The target is a 4Fe-4S Mo/W bis-MGD-type domain-containing protein from Eggerthellaceae.

Target sequence: MASVRHFTCVSCPIGCELDVAVDDEGAVASVAGNTCKRGITYAIDEVTDPKRVLTSLVRVDGRTMPASVRSASAVPKALIPDCIEALRSVDIMPPVRIGDVVLANVCGTGVDVIATRNMD

Starting nanobody, numbered sequentially along the chain: QVQLQESGGGLVQAGGSLRLSCAASGRTLSDYTMGWFRQAPGKEREFVAAINWRNGNTKYVDSVKGRFTISRDNSKNTVYLEMNSLKPEDTAVYYCGATRSLYVGVVREDNYNYWGQGTQVTVSS

Computed backbone of the complex, before any changes:
Amino acid sequence: MASVRHFTCVSCPIGCELDVAVDDEGAVASVAGNTCKRGITYAIDEVTDPKRVLTSLVRVDGRTMPASVRSASAVPKALIPDCIEALRSVDIMPPVRIGDVVLANVCGTGVDVIATRNMD
Amino acid sequence: QVQLQESGGGLVQAGGSLRLSCAASGRTLSDYTMGWFRQAPGKEREFVAAINWRNGNTKYVDSVKGRFTISRDNSKNTVYLEMNSLKPEDTAVYYCGATRSLYVGVVREDNYNYWGQGTQVTVSS
Repeated sequence: MASVRHFTCVSCPIGCELDVAVDDEGAVASVAGNTCKRGITYAIDEVTDPKRVLTSLVRVDGRTMPASVRSASAVPKALIPDCIEALRSVDIMPPVRIGDVVLANVCGTGVDVIATRNMD
Repeated sequence: QVQLQESGGGLVQAGGSLRLSCAASGRTLSDYTMGWFRQAPGKEREFVAAINWRNGNTKYVDSVKGRFTISRDNSKNTVYLEMNSLKPEDTAVYYCGATRSLYVGVVREDNYNYWGQGTQVTVSS
């Protein structure tokens, strides 16, 4: 059964409202509502490979408080559980500064995990 | 950009010692982890040791624990791998790598963005 998904395109300031037809195998069959070709690319990516920013905590040696972390950019949503599991084994040492890369290229995504708090 | 140059490889008898150096240039390495990898003929590049520049934390593969020591010299922007009690199975091309990471458990080749050219270590029986 084909379905229609609705998105707001974030590829440009126009913010087109997109209607995306998705076939039974999860592939994009059509895209409507786009003003430019970037809207088509956006719709395909959102349907076939949705991405989200990951947030989590990592252990800091000698402290009871963990360090908060996030992915530097969005990672494939399907890989987030694997990325969180990889972060469970991470143990870092202070000092920690906001923006420090805690783990590079998490789960082969090409995306780094960075600290979001300072810990002296 | 970070540029890396290994040196100190050579031919040594089993039980002998070598000290490898990896000179880094281009940028300050304070938020980097430096790693040594090795590649024997017909094998994949495998992790040996890593050190985080800022905090000095280290990690070693089990087969080299107690025999190899990784260290750093801030004044020379250089990482060392001191290899003792060498065995024929340590024979490989040794590569220095660098990655921006606070965690030293970066044991995969694809964790690293910068690589040197490699230096040959040959351990004869």

All structures and binding outcomes here were predicted by computation, and none was measured experimentally.

## Variant 1

N57D+L102A+N111T ranked worse than the baseline, the starting nanobody, and no reliable binding pose emerged. In the baseline, CDR3 residue Leu102 lay against target Ile92 and Val96 and formed a main-chain hydrogen bond with target Val101. Alanine would leave much of that hydrophobic surface uncovered. Binder Asn57, in CDR2, had rested on target Met93, an unlikely partner for a charge, while binder Asn111 was peripheral.

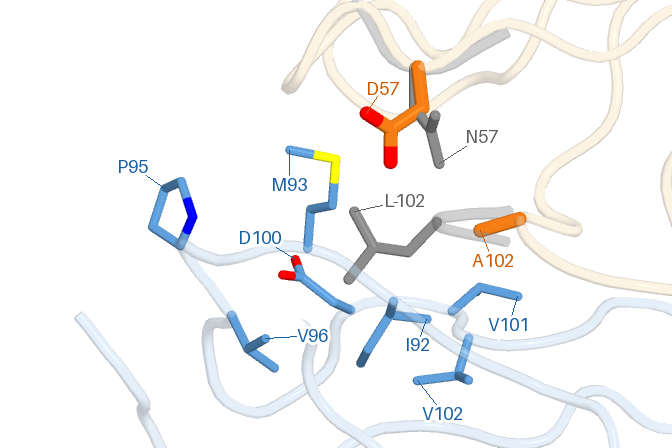
L102A and N57D overlaid on the baseline pose near target Ile92, Met93 and Val96, with old side chains gray, new ones orange and target residues blue. In every panel, a dashed line is a polar contact in that particular model; the text counts only contacts that most of the models share.

## Variant 2

R100I+L102M was a far poorer predicted binder, with no dependable pose. Binder Arg100, in CDR3, had leaned on target Val101, a contact that arginine's long aliphatic stem can make and the shorter isoleucine might miss. Methionine kept binder position 102 hydrophobic but exchanged a branched side chain for a flexible one. Either change could have been responsible.

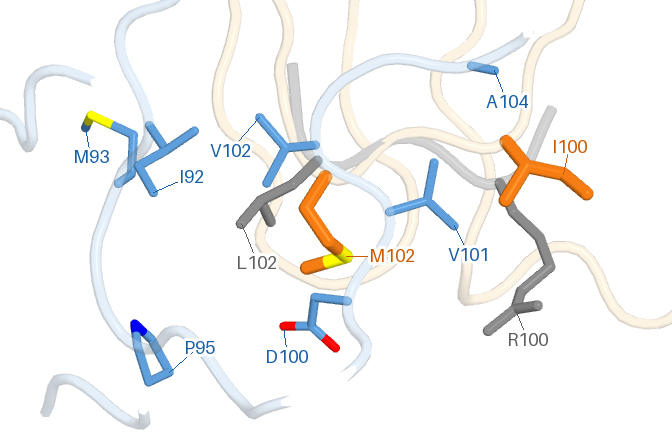
L102M and R100I beside target Ile92, Val101 and Val102.

## Variant 3

R54Q+R100I+D110H ranked far below the baseline and could not be placed confidently. CDR2 residue Arg54 had formed a salt bridge with target Asp100, besides touching target Pro95 and hydrogen bonding to its backbone. Glutamine can donate hydrogen bonds but lacks the charge. The other changes altered binder residues that had met target Val101 and Asn105.

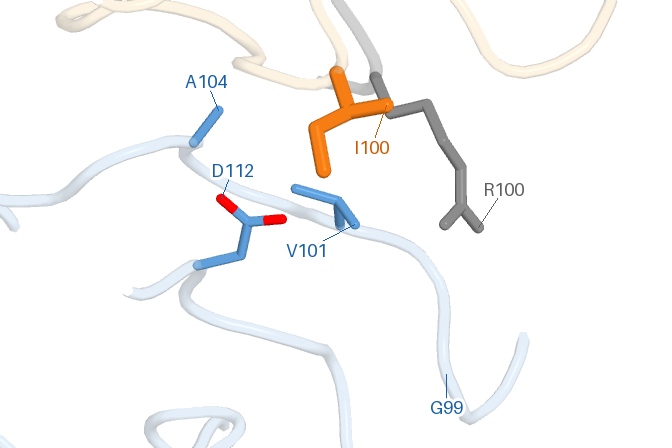
R100I superimposed on the baseline pose near target Val101 and Ala104.

## Variant 4

R54K+L102R was predicted to be strongly deleterious, leaving the pose uncertain. Lysine preserved the charge at binder position 54, but not the broad guanidinium group that can engage a carboxylate and a backbone carbonyl together. Arginine at binder position 102 brought a charge to the site beside target Ile92 and Val96, where shedding its water would probably be costly.

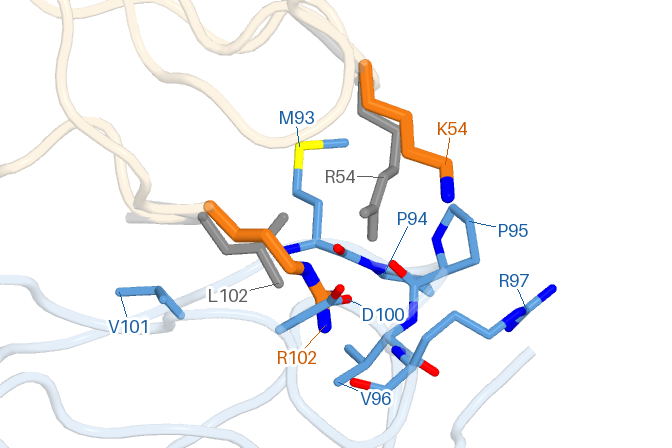
L102R and R54K overlaid on the baseline pose, with target Pro95, Val96 and Asp100.

## Variant 5

R54Y+N55W+L102E was far inferior by the score and yielded no trustworthy complex. Tyrosine could not reproduce the binder's salt bridge to target Asp100, and glutamate put a negative charge near that same aspartate, in place of a hydrophobic contact. Tryptophan also added considerable bulk where CDR2 residue Asn55 had touched target Met93.

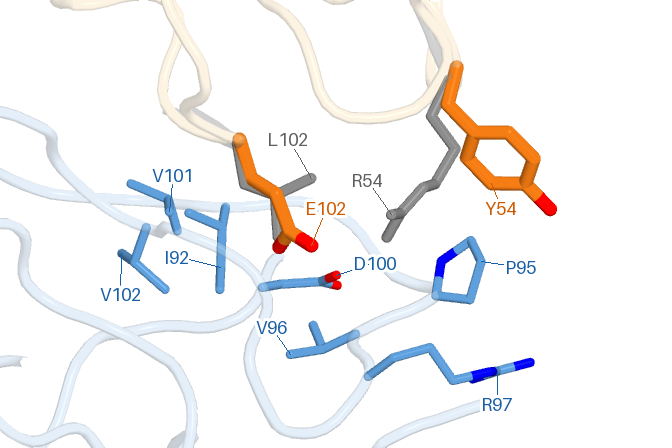
L102E and R54Y on the baseline pose, near target Ile92, Pro95 and Asp100.

## Variant 6

S101A+L102F ranked far worse, and its pose was unresolved. In CDR3, Ser101 had hydrogen bonded to the backbone of target Val102, and alanine lacks the hydroxyl for such a bond. Phenylalanine was suitably nonpolar for binder position 102, though its rigid ring may have fitted poorly against target Ile92.

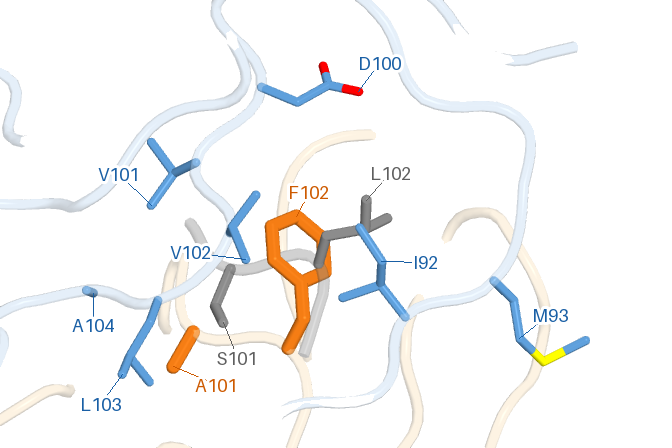
L102F and S101A superimposed on the baseline pose beside target Ile92 and Val102.

## Variant 7

With S101R+L102V, the nanobody became a much poorer predicted binder without a convincing pose. Arginine placed a long, charged side chain where binder Ser101 had approached the target backbone closely. Valine, one carbon smaller than leucine, may also have fallen short of target Ile92 and Val96.

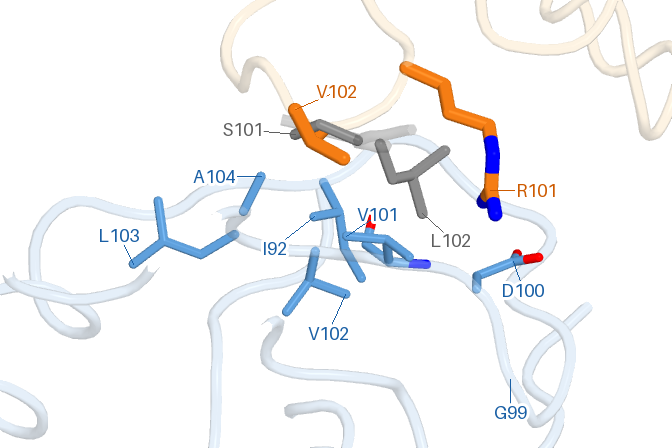
L102V and S101R with target Ile92, Val101 and Val102.

## Variant 8

R54L+T99S+R100W fell far behind the baseline in rank, and no firm pose was found. Leucine at binder position 54 could offer neither the salt bridge to target Asp100 nor a side-chain hydrogen bond to Pro95. Tryptophan replaced the flexible binder Arg100 with a broad ring beside target Val101. Binder Thr99 had only grazed target Ala104, making its change the least obvious cause.

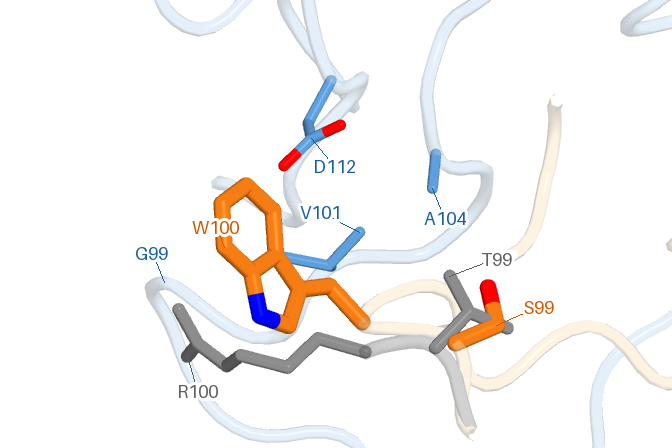
R100W and T99S overlaid on the baseline pose near target Val101 and Ala104.

## Variant 9

R54M+Y103I+N111T was predicted to be highly deleterious, with the binding mode undetermined. Methionine kept some of the length of binder Arg54 but none of its charge. CDR3 residue Tyr103 had covered target Val90 and Leu103 while its backbone paired with target Val102. Isoleucine could retain that pairing in principle, but offered less surface than the ring.

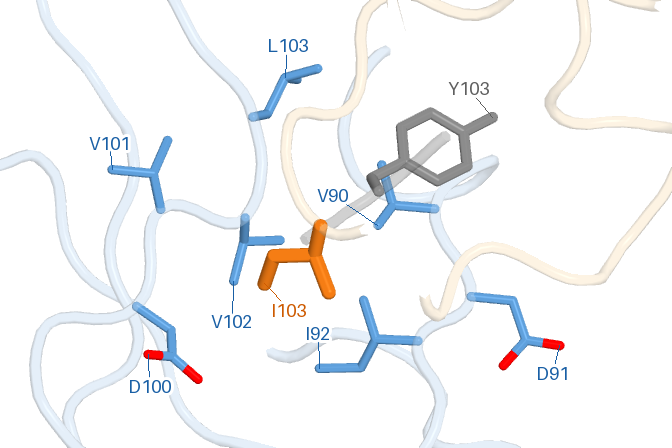
Y103I beside target Val90, Val102 and Leu103.

## Variant 10

N55M+S101L+N111L ranked much worse and gave no credible pose. Leucine removed the hydroxyl of binder Ser101 and may have crowded the backbone of target Val102. Methionine at binder position 55 seemed a reasonable chemical match for target Met93, and binder Asn111 had scarcely reached the target, so suspicion fell mainly on the serine change.

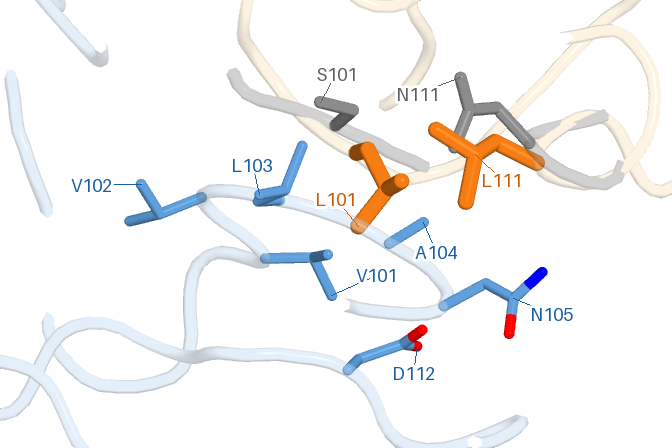
S101L and N111L on the baseline pose, near target Val102, Ala104 and Asn105.

## Variant 11

T28I+N55I ranked better and became the baseline. Binder Ile55 rested on target Met93 as the asparagine had, plausibly giving it a more suitable nonpolar partner. CDR1 position 28 made no consistent contact before or after, although an indirect contribution could not be excluded.

Elsewhere, binder Asp31 gained a hydrogen bond to the backbone of target Val101, and binder Leu102 added main-chain bonding to target Val102. Binder Arg54 stopped packing against target Pro95, and Leu102 lost touch with target Val96.

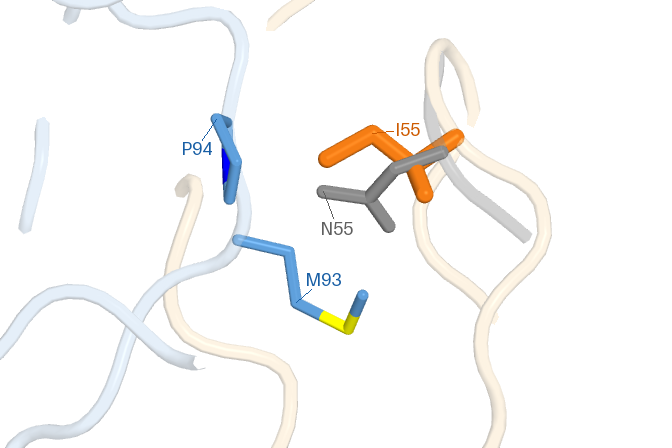
N55I beside target Met93 and Pro94.

## Variant 12

I55M+L102I+Y103W was superior by the score and was carried forward. Binder Tyr103 had by now been contacting target Val90 and hydrogen bonding to the backbones of Ser89 and Val102. Tryptophan gave up those bonds but spread across target Ser89, Val90, Asp91, Ile92 and Leu103. This wider coverage was a plausible source of the gain, though it was never tested alone.

Binder Ile102 kept leucine's packing on target Ile92, Asp100 and Val102, and its main-chain bond to Val101 but not to Val102. Binder Met55 met target Pro95 instead of Met93. Binder Arg54 picked up contact with target Arg97, while binder Asp31 lost its hydrogen bond and Asn57 left target Met93.

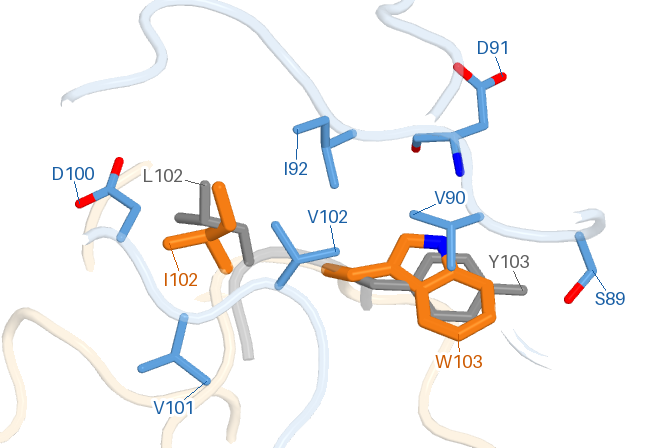
Y103W and L102I with target Ser89, Val90, Asp91, Ile92 and Val102.

## Variant 13

R100K+S101P+D110N was a far poorer predicted binder than the new baseline and had no well-defined pose. Proline removed the hydroxyl with which binder Ser101 reached target Val102, and would constrain the backbone just before the bond between binder Ile102 and target Val101. Lysine was a milder replacement for binder Arg100, and binder Asp110 had only brushed target Asn105.

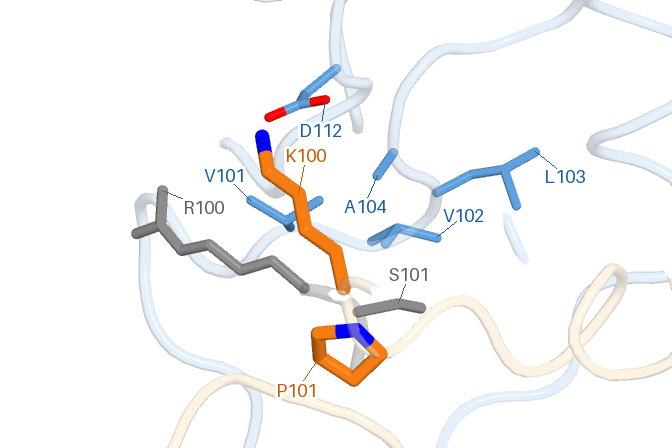
S101P and R100K overlaid on the baseline pose near target Val101 and Val102.

## Variant 14

M55I+V106L+N113V was predicted to be beneficial and became the next baseline. Restored to binder position 55, isoleucine touched both target Met93 and Pro95, whereas methionine had reached only the proline. Binder Asn57 returned to Met93, and binder Asp31 regained its bond to the backbone of target Val101 while settling against target Asp100, despite their like charges.

In CDR3, position 106 remained in marginal contact with target Leu103, and position 113 had no persistent partner. The contacts thus pointed toward Ile55, without isolating it.

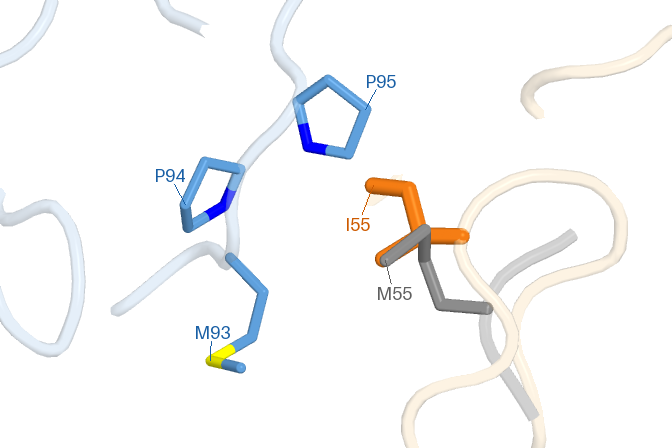
M55I beside target Met93, Pro94 and Pro95.

## Variant 15

D31S+S101Y ranked far worse, and the complex could not be modelled with confidence. Serine at CDR1 position 31 would relieve any repulsion from target Asp100, but might be too short to keep the hydrogen bond to target Val101. Tyrosine retained a hydroxyl at binder position 101, yet held it far beyond the point from which serine had bonded to target Val102.

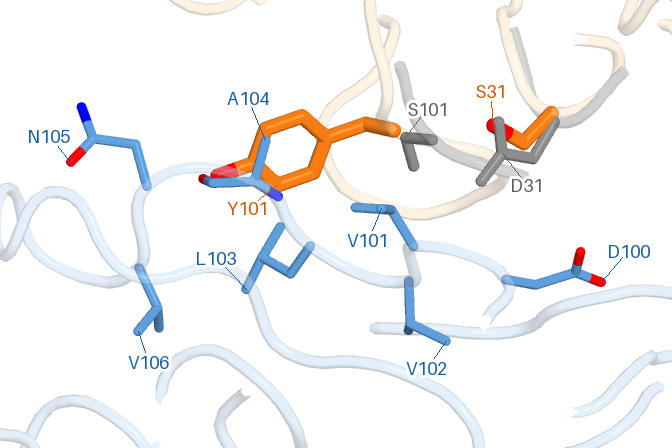
D31S and S101Y superimposed on the baseline pose, with target Asp100, Val101 and Val102.

## Variant 16

I55L+I102L+L106M was markedly inferior by the score and was not kept. Binder Leu55 held target Met93 but lost Pro95. Binder Leu102 kept target Ile92, Asp100 and the main-chain bond to Val101, but lost its packing on Val96 and Val102. Binder Asp31 also let go of target Asp100 and Val101, and Trp103 of target Asp91.

New contacts from binder Met106 to target Leu103 and Ala104, and a backbone hydrogen bond between binder Asp110 and target Asn105, did not compensate. Leucine had served at position 102 in earlier baselines, so the result suggested that branching affected the fit in this particular combination.

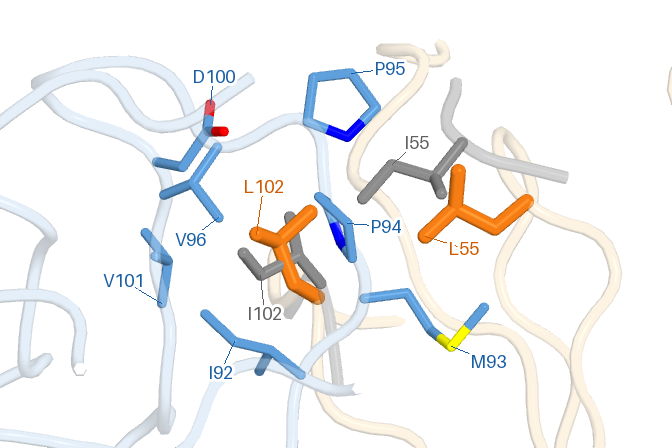
I102L and I55L near target Ile92, Met93, Pro95 and Val96.

## What the predictions favor

Variant 14 was the best design overall. It carried T28I+N55I+L102I+Y103W+V106L+N113V, ranked far better than the starting nanobody and had a confidently predicted interface.

Final sequence: QVQLQESGGGLVQAGGSLRLSCAASGRILSDYTMGWFRQAPGKEREFVAAINWRIGNTKYVDSVKGRFTISRDNSKNTVYLEMNSLKPEDTAVYYCGATRSIWVGLVREDNYVYWGQGTQVTVSS

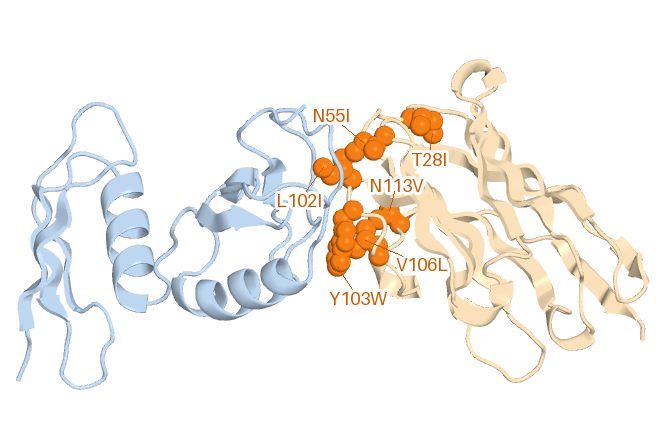
The whole final complex, with the target pale blue, the binder pale orange and side chains that differ from the start as orange spheres.

The predictions favored a binder that covered the largely nonpolar target stretch from Ser89 to Leu103 while hydrogen bonding to its backbone. The preferred hydrophobic set was a broad tryptophan at binder position 103 over target Val90, Ile92 and Leu103, isoleucine at 102 against target Ile92, Val96 and Val102, and isoleucine at 55 across target Met93 and Pro95. Binder Asn57 and Arg100 added packing on target Met93 and Val101, respectively.

The polar anchors were binder Arg54, pairing with target Asp100 and the Pro95 backbone, the small hydroxyl side chain of binder Ser101 at target Val102, and binder Asp31 and the main chain of Ile102 at target Val101. Binder positions 28, 106 and 113 had no clear interface role.

Every variant that replaced binder Arg54, Arg100 or Ser101 ranked far worse, as did those with a charge, an aromatic ring, methionine or valine at position 102, and alanine there also accompanied a decline. Because changes always came in groups, these preferences remain inferences, but the predictions favor keeping the anchors and adjusting hydrophobic shape around them.